# Antibody Fv design against 2-oxo-4-hydroxy-4-carboxy-5-ureidoimidazoline decarboxylase

Target, from Gammaproteobacteria (residues unprefixed): MNDRDAALAQALREGNARYEARFGRVFLIRAKGRSGEEILQALHARLENSDAQEVRAALEQLREITLLRLEGVISE

Starting Fv (heavy chain H:, light chain L:, each numbered sequentially): VH: QVQLQESGPGLVKPSETLSLTCTVSGSFLSYYYWHWVRQPPGKGLEGLGVIKSDGSTKYNSALMSRVTISKDNSKSQVSLKMSSLTAADTAVYYCARSIKGGGMDVWGQGTTVTVSS VL: DIQMTQSPSSLSASLGDRVTISCSASQGISNRLNWYQQKPDGTVKLLIYYAKALESGVPSRFSGSGSGTDYTLTISSLQPEDIATYYCQQSLSSPGTFGGGTKLEIK

This is the structural model for those sequences.
Amino acid sequence: MNDRDAALAQALREGNARYEARFGRVFLIRAKGRSGEEILQALHARLENSDAQEVRAALEQLREITLLRLEGVISE
Amino acid sequence: QVQLQESGPGLVKPSETLSLTCTVSGSFLSYYYWHWVRQPPGKGLEGLGVIKSDGSTKYNSALMSRVTISKDNSKSQVSLKMSSLTAADTAVYYCARSIKGGGMDVWGQGTTVTVSS
Amino acid sequence: DIQMTQSPSSLSASLGDRVTISCSASQGISNRLNWYQQKPDGTVKLLIYYAKALESGVPSRFSGSGSGTDYTLTISSLQPEDIATYYCQQSLSSPGTFGGGTKLEIK
Repeated sequence: MNDRDAALAQALREGNARYEARFGRVFLIRAKGRSGEEILQALHARLENSDAQEVRAALEQLREITLLRLEGVISE
Repeated sequence: QVQLQESGPGLVKPSETLSLTCTVSGSFLSYYYWHWVRQPPGKGLEGLGVIKSDGSTKYNSALMSRVTISKDNSKSQVSLKMSSLTAADTAVYYCARSIKGGGMDVWGQGTTVTVSS
Repeated sequence: DIQMTQSPSSLSASLGDRVTISCSASQGISNRLNWYQQKPDGTVKLLIYYAKALESGVPSRFSGSGSGTDYTLTISSLQPEDIATYYCQQSLSSPGTFGGGTKLEIK
């Protein structure tokens, strides 16, 4: 594990703490197909959303996660 | 351990341009926002501007014509340039780190700049 | 331009006292309010972010409250190491603007 990986993990932990402090819930994102840096950028962008915007964003990500899980079950 | 260290000239003449550098260790510039904040003698803290993780900038509206903030990711350095200095620009200058929308969680120790003939 | 008005500008209190410091914004800032401590040697550290979230490592005697335009920092039981100047700062619009500061001394 290199210094960049450790720094990214720390930045994600700090960002998640900020998100939970602001919105009162865990950060939800469809991680498949995204790098750690892309997840961090998305987290920072979502921290700027209004409460209403963020509820919609979180529900969209939950929908994407659910669809991916269903695709895995159906294609078996 | 994250450390921020300001460096630059301690004495600058009026009308000249101030150049300060913040050297960052233990943190990656692209993961955070980077701020410059100053404090004139006996006065409060005044934000000068911020460079975001994507490189875009926002400046104090009263100072925006004179202030430029930049960063060099490969050198882990954040820079401040301020033109057309006057005695009113005498202050301690701090750099600071933040997560978007959160407070400035790491500060440098500050560097004193005096603007005098 | 969001102006931050902080009161009082200075405060003297006894050890063990409950201390409150007020911060008022010129418009609603949706809990984008941070509190900082500046020690006499000039070092600055974050105490509170998003109005009431305690930064890691900050003693639990510090707390933040408020909403809209009006916010408060409370020290539940004043300790000797709390001698400092305290600043509020809005982080709704960049760069954030600071209150004028509250210098806290112990009697």

All structures and effects on binding described here were computed, not measured.

Round 1. H:Y31L ranked lower than the starting design and was dropped. Leucine kept the tyrosine's packing against target residues Ala7, Leu8, Ala11 and Leu40, but lost its contact and hydrogen bond with Glu37. A new hydrogen bond from H:Ser30 to Arg4 apparently did not make up the difference.

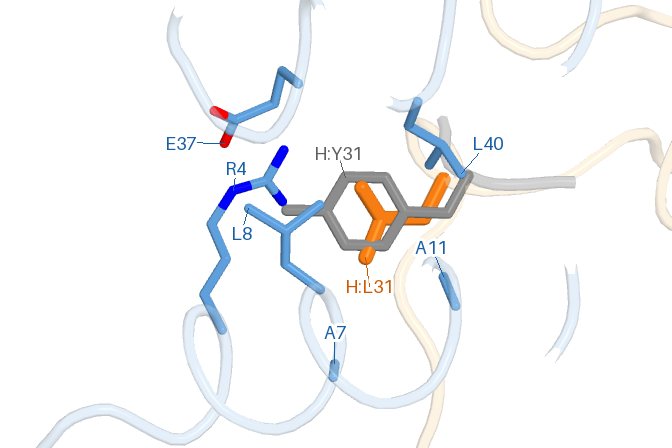
H:Y31L, with the old side chain gray, the new one orange, and target Arg4, Ala7, Leu8, Ala11, Glu37 and Leu40 blue. Dashes in these pictures mark polar contacts in a single prediction; a bond that most other predictions lack is treated as absent in the text.

Round 2. H:G103R left predicted affinity about the same and was not kept. The glycine had only grazed Arg18. In a shifted pose, arginine formed a salt bridge with Glu48 but also brought its positive charge near Arg18, so attraction and repulsion may have cancelled.

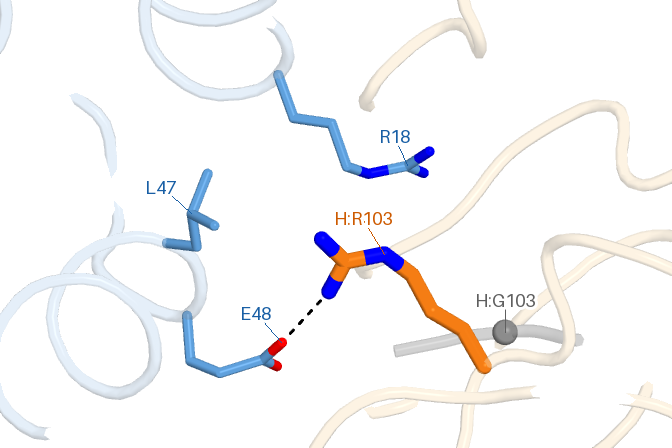
H:G103R near target Arg18, Leu47 and Glu48, with the old binder laid onto the new pose.

Round 3. With H:Y31R, predicted affinity fell sharply, and the tyrosine stayed. The variant could not be placed reliably on the target. A charged side chain probably suited the largely nonpolar patch of Ala7, Leu8, Ala11 and Leu40 poorly, even with Glu37 nearby.

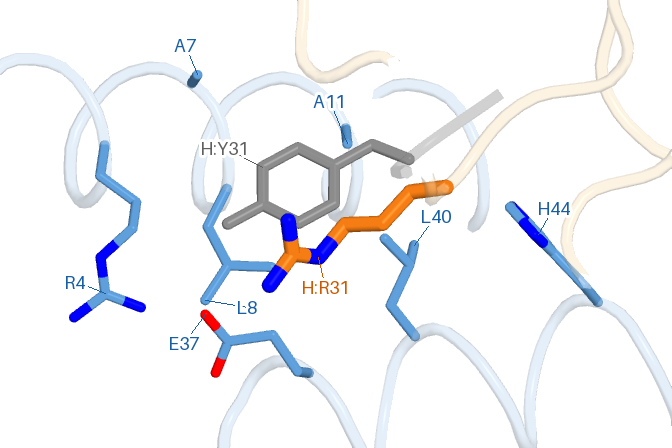
H:Y31R laid onto the earlier pose, among target Ala7, Leu8, Ala11, Glu37 and Leu40.

Round 4. H:D105Q ranked higher and became the working design. The aspartate had sat close to the like-charged Glu14, whereas neutral glutamine hydrogen-bonded to Arg18. Relief of that repulsion plausibly helped, although the pose also moved, taking H:Phe28 from Arg4 to Ala6 and Gln10.

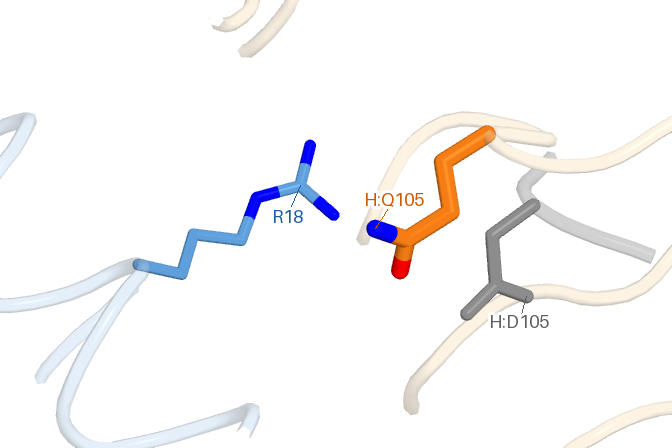
H:D105Q beside target Arg18.

Round 5. L:Y49R ranked far lower and was discarded. This framework tyrosine had rested against Arg18 and Arg22. Arginine reached Glu48 for a salt bridge, but placed a positive charge beside both target arginines, and the bridge from L:Glu55 to Arg18 disappeared, as did that from L:Arg32 to Glu48. Crowding of like charges was the likely cause.

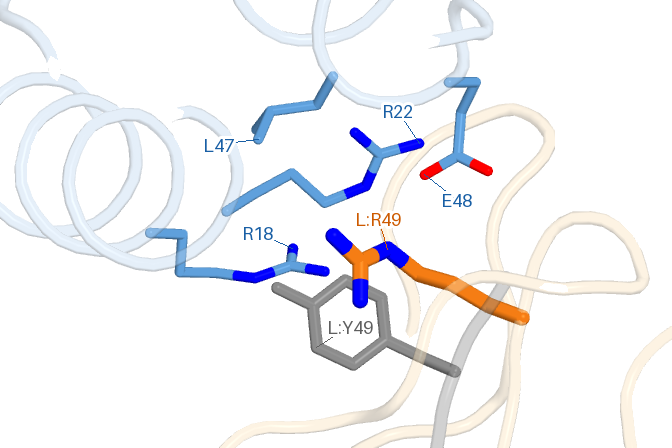
L:Y49R with target Arg18, Arg22, Leu47 and Glu48.

Round 6. Predicted affinity fell with L:R32W, so the working design stood. This CDR-L1 position exchanged a salt bridge with Glu48 for packing against Arg22, and the pose shifted, taking H:Phe28 off Ala6 and Gln10. These contacts alone did not settle why the variant fared worse.

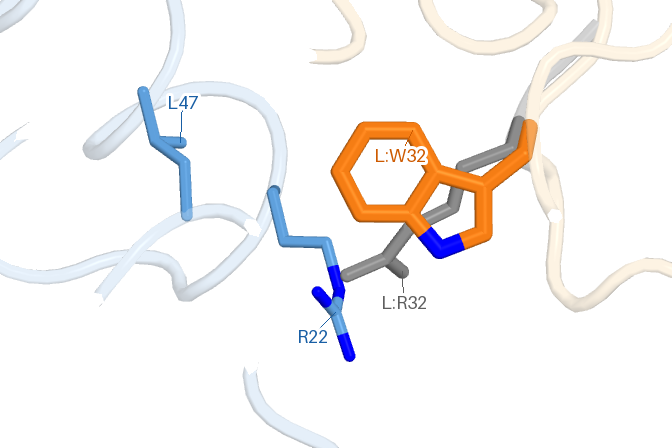
L:R32W near target Arg22 and Leu47, with the old binder superposed on the new pose.

Round 7. H:Y31K ranked far lower and was set aside. Like arginine, lysine gave no dependable model of the complex. Leucine had cost much less, which suggested that the patch around Leu8 and Leu40 tolerated losing the ring better than gaining a positive charge.

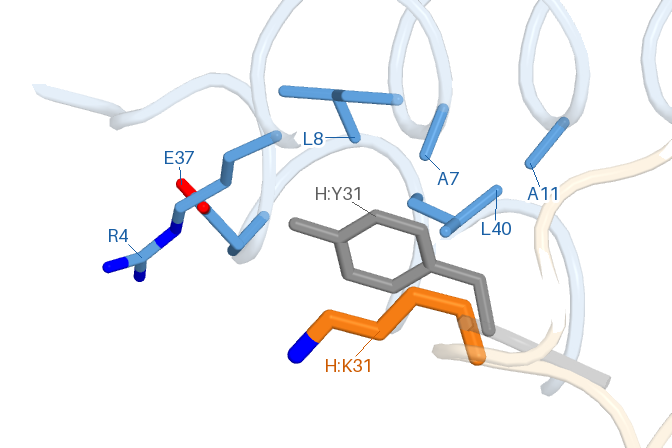
H:Y31K placed on the earlier pose, among target Ala7, Leu8, Ala11, Glu37 and Leu40.

Round 8. Predicted affinity rose with H:S53I/H:G102A/L:R32M, and all three swaps were carried forward. Neither heavy-chain position had touched the target consistently; now H:Ile53 in CDR-H2 lay against His44, and H:Ala102 in CDR-H3 against Arg18. L:Met32 gave up the Glu48 salt bridge to contact Arg22, and the pose shifted, bringing H:Tyr33 onto His44. Added nonpolar packing may explain the gain, but no single swap could be credited.

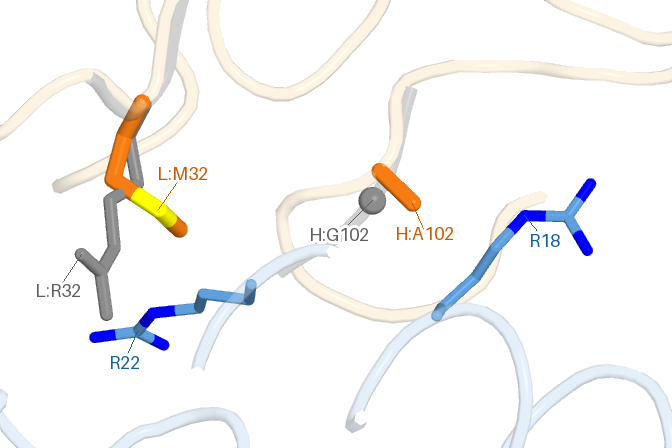
L:R32M and H:G102A with target Arg18 and Arg22, the old binder laid onto the new pose.

Round 9. H:D54P/H:I99T/L:Y50Q ranked far below the new working design, and none of the swaps was kept. No reliable pose emerged. Beforehand, H:Asp54 had only brushed Gln41, while H:Ile99 had packed against Glu14, Arg18 and His44, and L:Tyr50 against Arg18, Ala21 and Arg22. Smaller polar replacements may have weakened that packing, or proline may have distorted CDR-H2; the effects could not be separated.

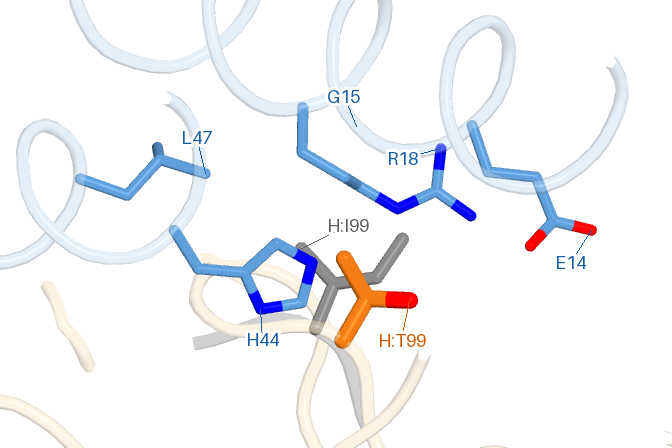
H:I99T among target Glu14, Gly15, Arg18, His44 and Leu47.

Round 10. H:Y32D brought a large fall in predicted affinity and was rejected. The CDR-H1 tyrosine had covered Ala11 and Glu14 and hydrogen-bonded to the latter, whereas aspartate made only glancing contact with His44. The salt bridge from H:Lys52 to Glu48 was also lost. A short acid presumably could neither fill the ring's space nor partner Glu14.

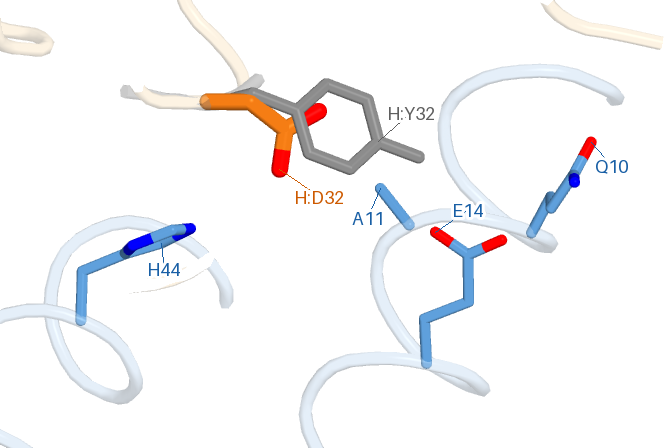
H:Y32D with target Gln10, Ala11, Glu14 and His44.

Round 11. H:I53F/L:M32W/L:Y50L ranked far lower, leaving the working design unchanged. The replaced residues had contacted His44, Arg18, Ala21 and Arg22, but the variant's placement was too uncertain to compare. Larger rings may have crowded the interface, or leucine may have been a poor substitute for the flat L:Tyr50.

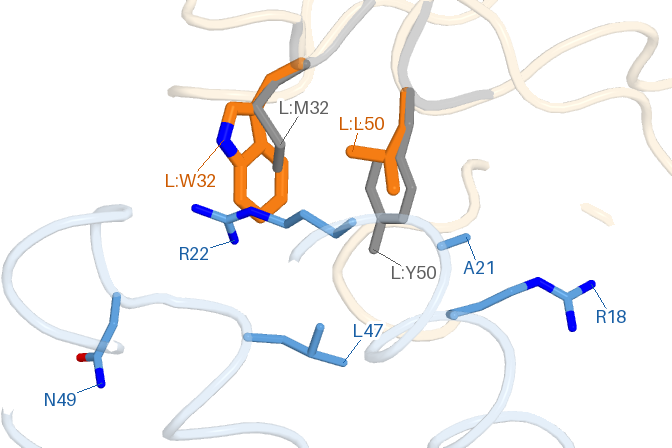
L:Y50L and L:M32W laid onto the earlier pose, near target Arg18, Ala21, Arg22 and Leu47.

Round 12. Predicted affinity fell steeply with L:Y50E, which was dropped. Glutamate in this CDR-L2 position still touched Arg22, but lost Arg18 and Ala21 and formed no salt bridge with either arginine. The tyrosine's broad face seemed to matter more here than an opposite charge.

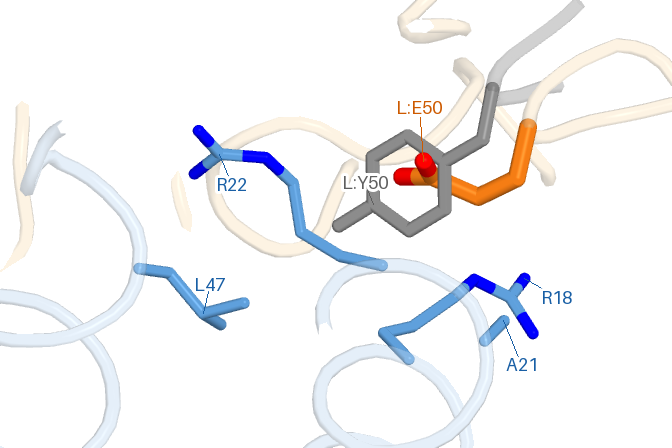
L:Y50E beside target Arg18, Ala21, Arg22 and Leu47.

Round 13. H:K100S ranked higher and joined the working design. The CDR-H3 lysine had lain along Leu47 and Glu48, forming a salt bridge with the latter. Serine kept the Leu47 contact, settled against His44 and hydrogen-bonded to its backbone. The close fit of a small residue probably outweighed the lost bridge, perhaps because H:Lys52 already paired with Glu48.

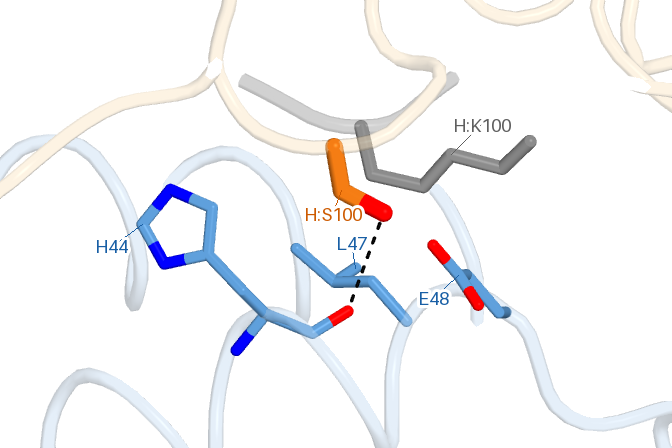
H:K100S with target His44, Leu47 and Glu48.

Round 14. H:Y31L/H:I53V/H:S100A ranked about level and was not adopted. Leucine retained the nonpolar patch, valine retained Gln41 and His44, and alanine kept Leu47 but lost His44. Unlike in round 1, H:Tyr31 had been hydrogen-bonded to Arg4 rather than Glu37, so the new bond from H:Ser30 to Arg4 may have replaced it more directly. Gains and losses among the swaps could also have offset each other.

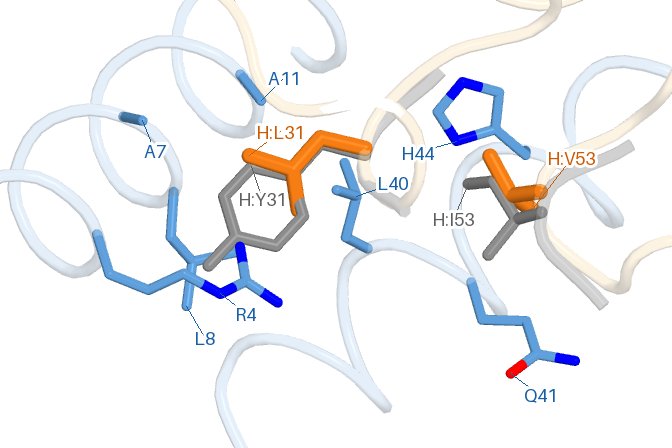
H:Y31L and H:I53V with target Arg4, Ala7, Leu8, Ala11, Leu40, Gln41 and His44.

Round 15. With H:Y33W, predicted affinity was essentially unchanged, and the tyrosine was retained. It had touched His44 and hydrogen-bonded to Glu48. Tryptophan instead leaned on Glu48, while H:Ile53 gained contact with Leu40, in what appeared to be an even trade.

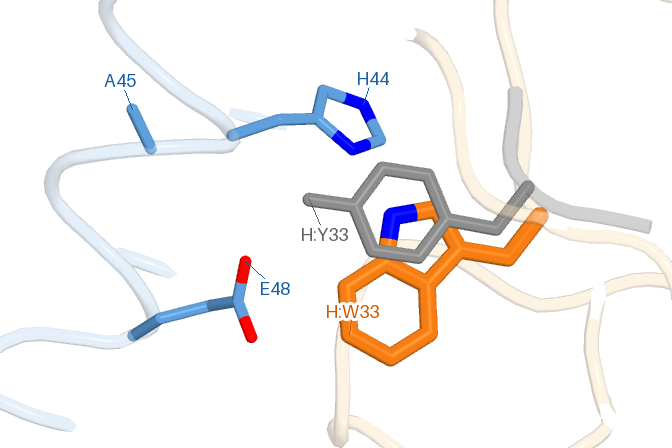
H:Y33W near target His44, Ala45 and Glu48.

The best design, reached in round 13, carried H:S53I/H:K100S/H:G102A/H:D105Q/L:R32M. It ranked far higher than the start, and its interface was predicted with confidence.

Final Fv: VH: QVQLQESGPGLVKPSETLSLTCTVSGSFLSYYYWHWVRQPPGKGLEGLGVIKIDGSTKYNSALMSRVTISKDNSKSQVSLKMSSLTAADTAVYYCARSISGAGMQVWGQGTTVTVSS VL: DIQMTQSPSSLSASLGDRVTISCSASQGISNMLNWYQQKPDGTVKLLIYYAKALESGVPSRFSGSGSGTDYTLTISSLQPEDIATYYCQQSLSSPGTFGGGTKLEIK

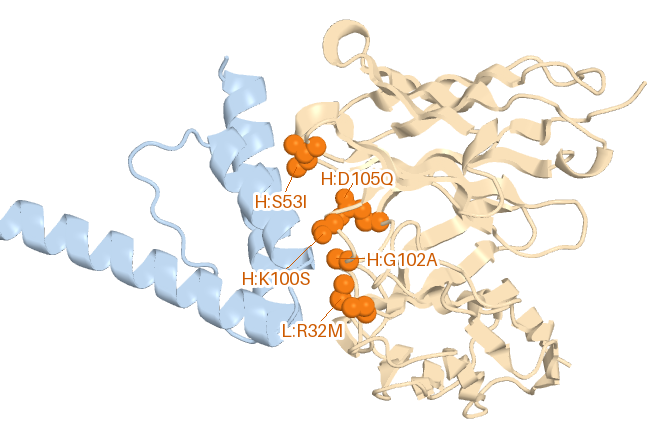
The final complex, with the target pale blue, the binder pale orange and side chains that differ from the start as orange spheres.

On this helical surface, the predictions favored an interface carried by aromatic residues. In CDR-H1, H:Phe28 met Arg4 and Ala7, H:Tyr31 covered the nonpolar patch around Leu8 and Leu40, and H:Tyr32 combined packing with a hydrogen bond to Glu14. Position H:31 suited tyrosine, or leucine in one combination, and H:33 accepted tyrosine or tryptophan. Around Arg18 and Arg22, the preferred set was L:Tyr49 and L:Tyr50, nonpolar H:Ile99, H:Ala102 and L:Met32, and a salt bridge from L:Glu55. Near His44, the models favored a branched nonpolar residue at H:53 and a small one at H:100, with H:Lys52 pairing with Glu48.

What the predictions disfavored was mostly misplaced charge: a positive residue at H:31 or L:49, an acid near Glu14 at H:32 or H:105, or an acid in place of L:Tyr50. Adding a salt bridge to Glu48 was not enough to raise predicted affinity when the same side chain also approached the target's arginines.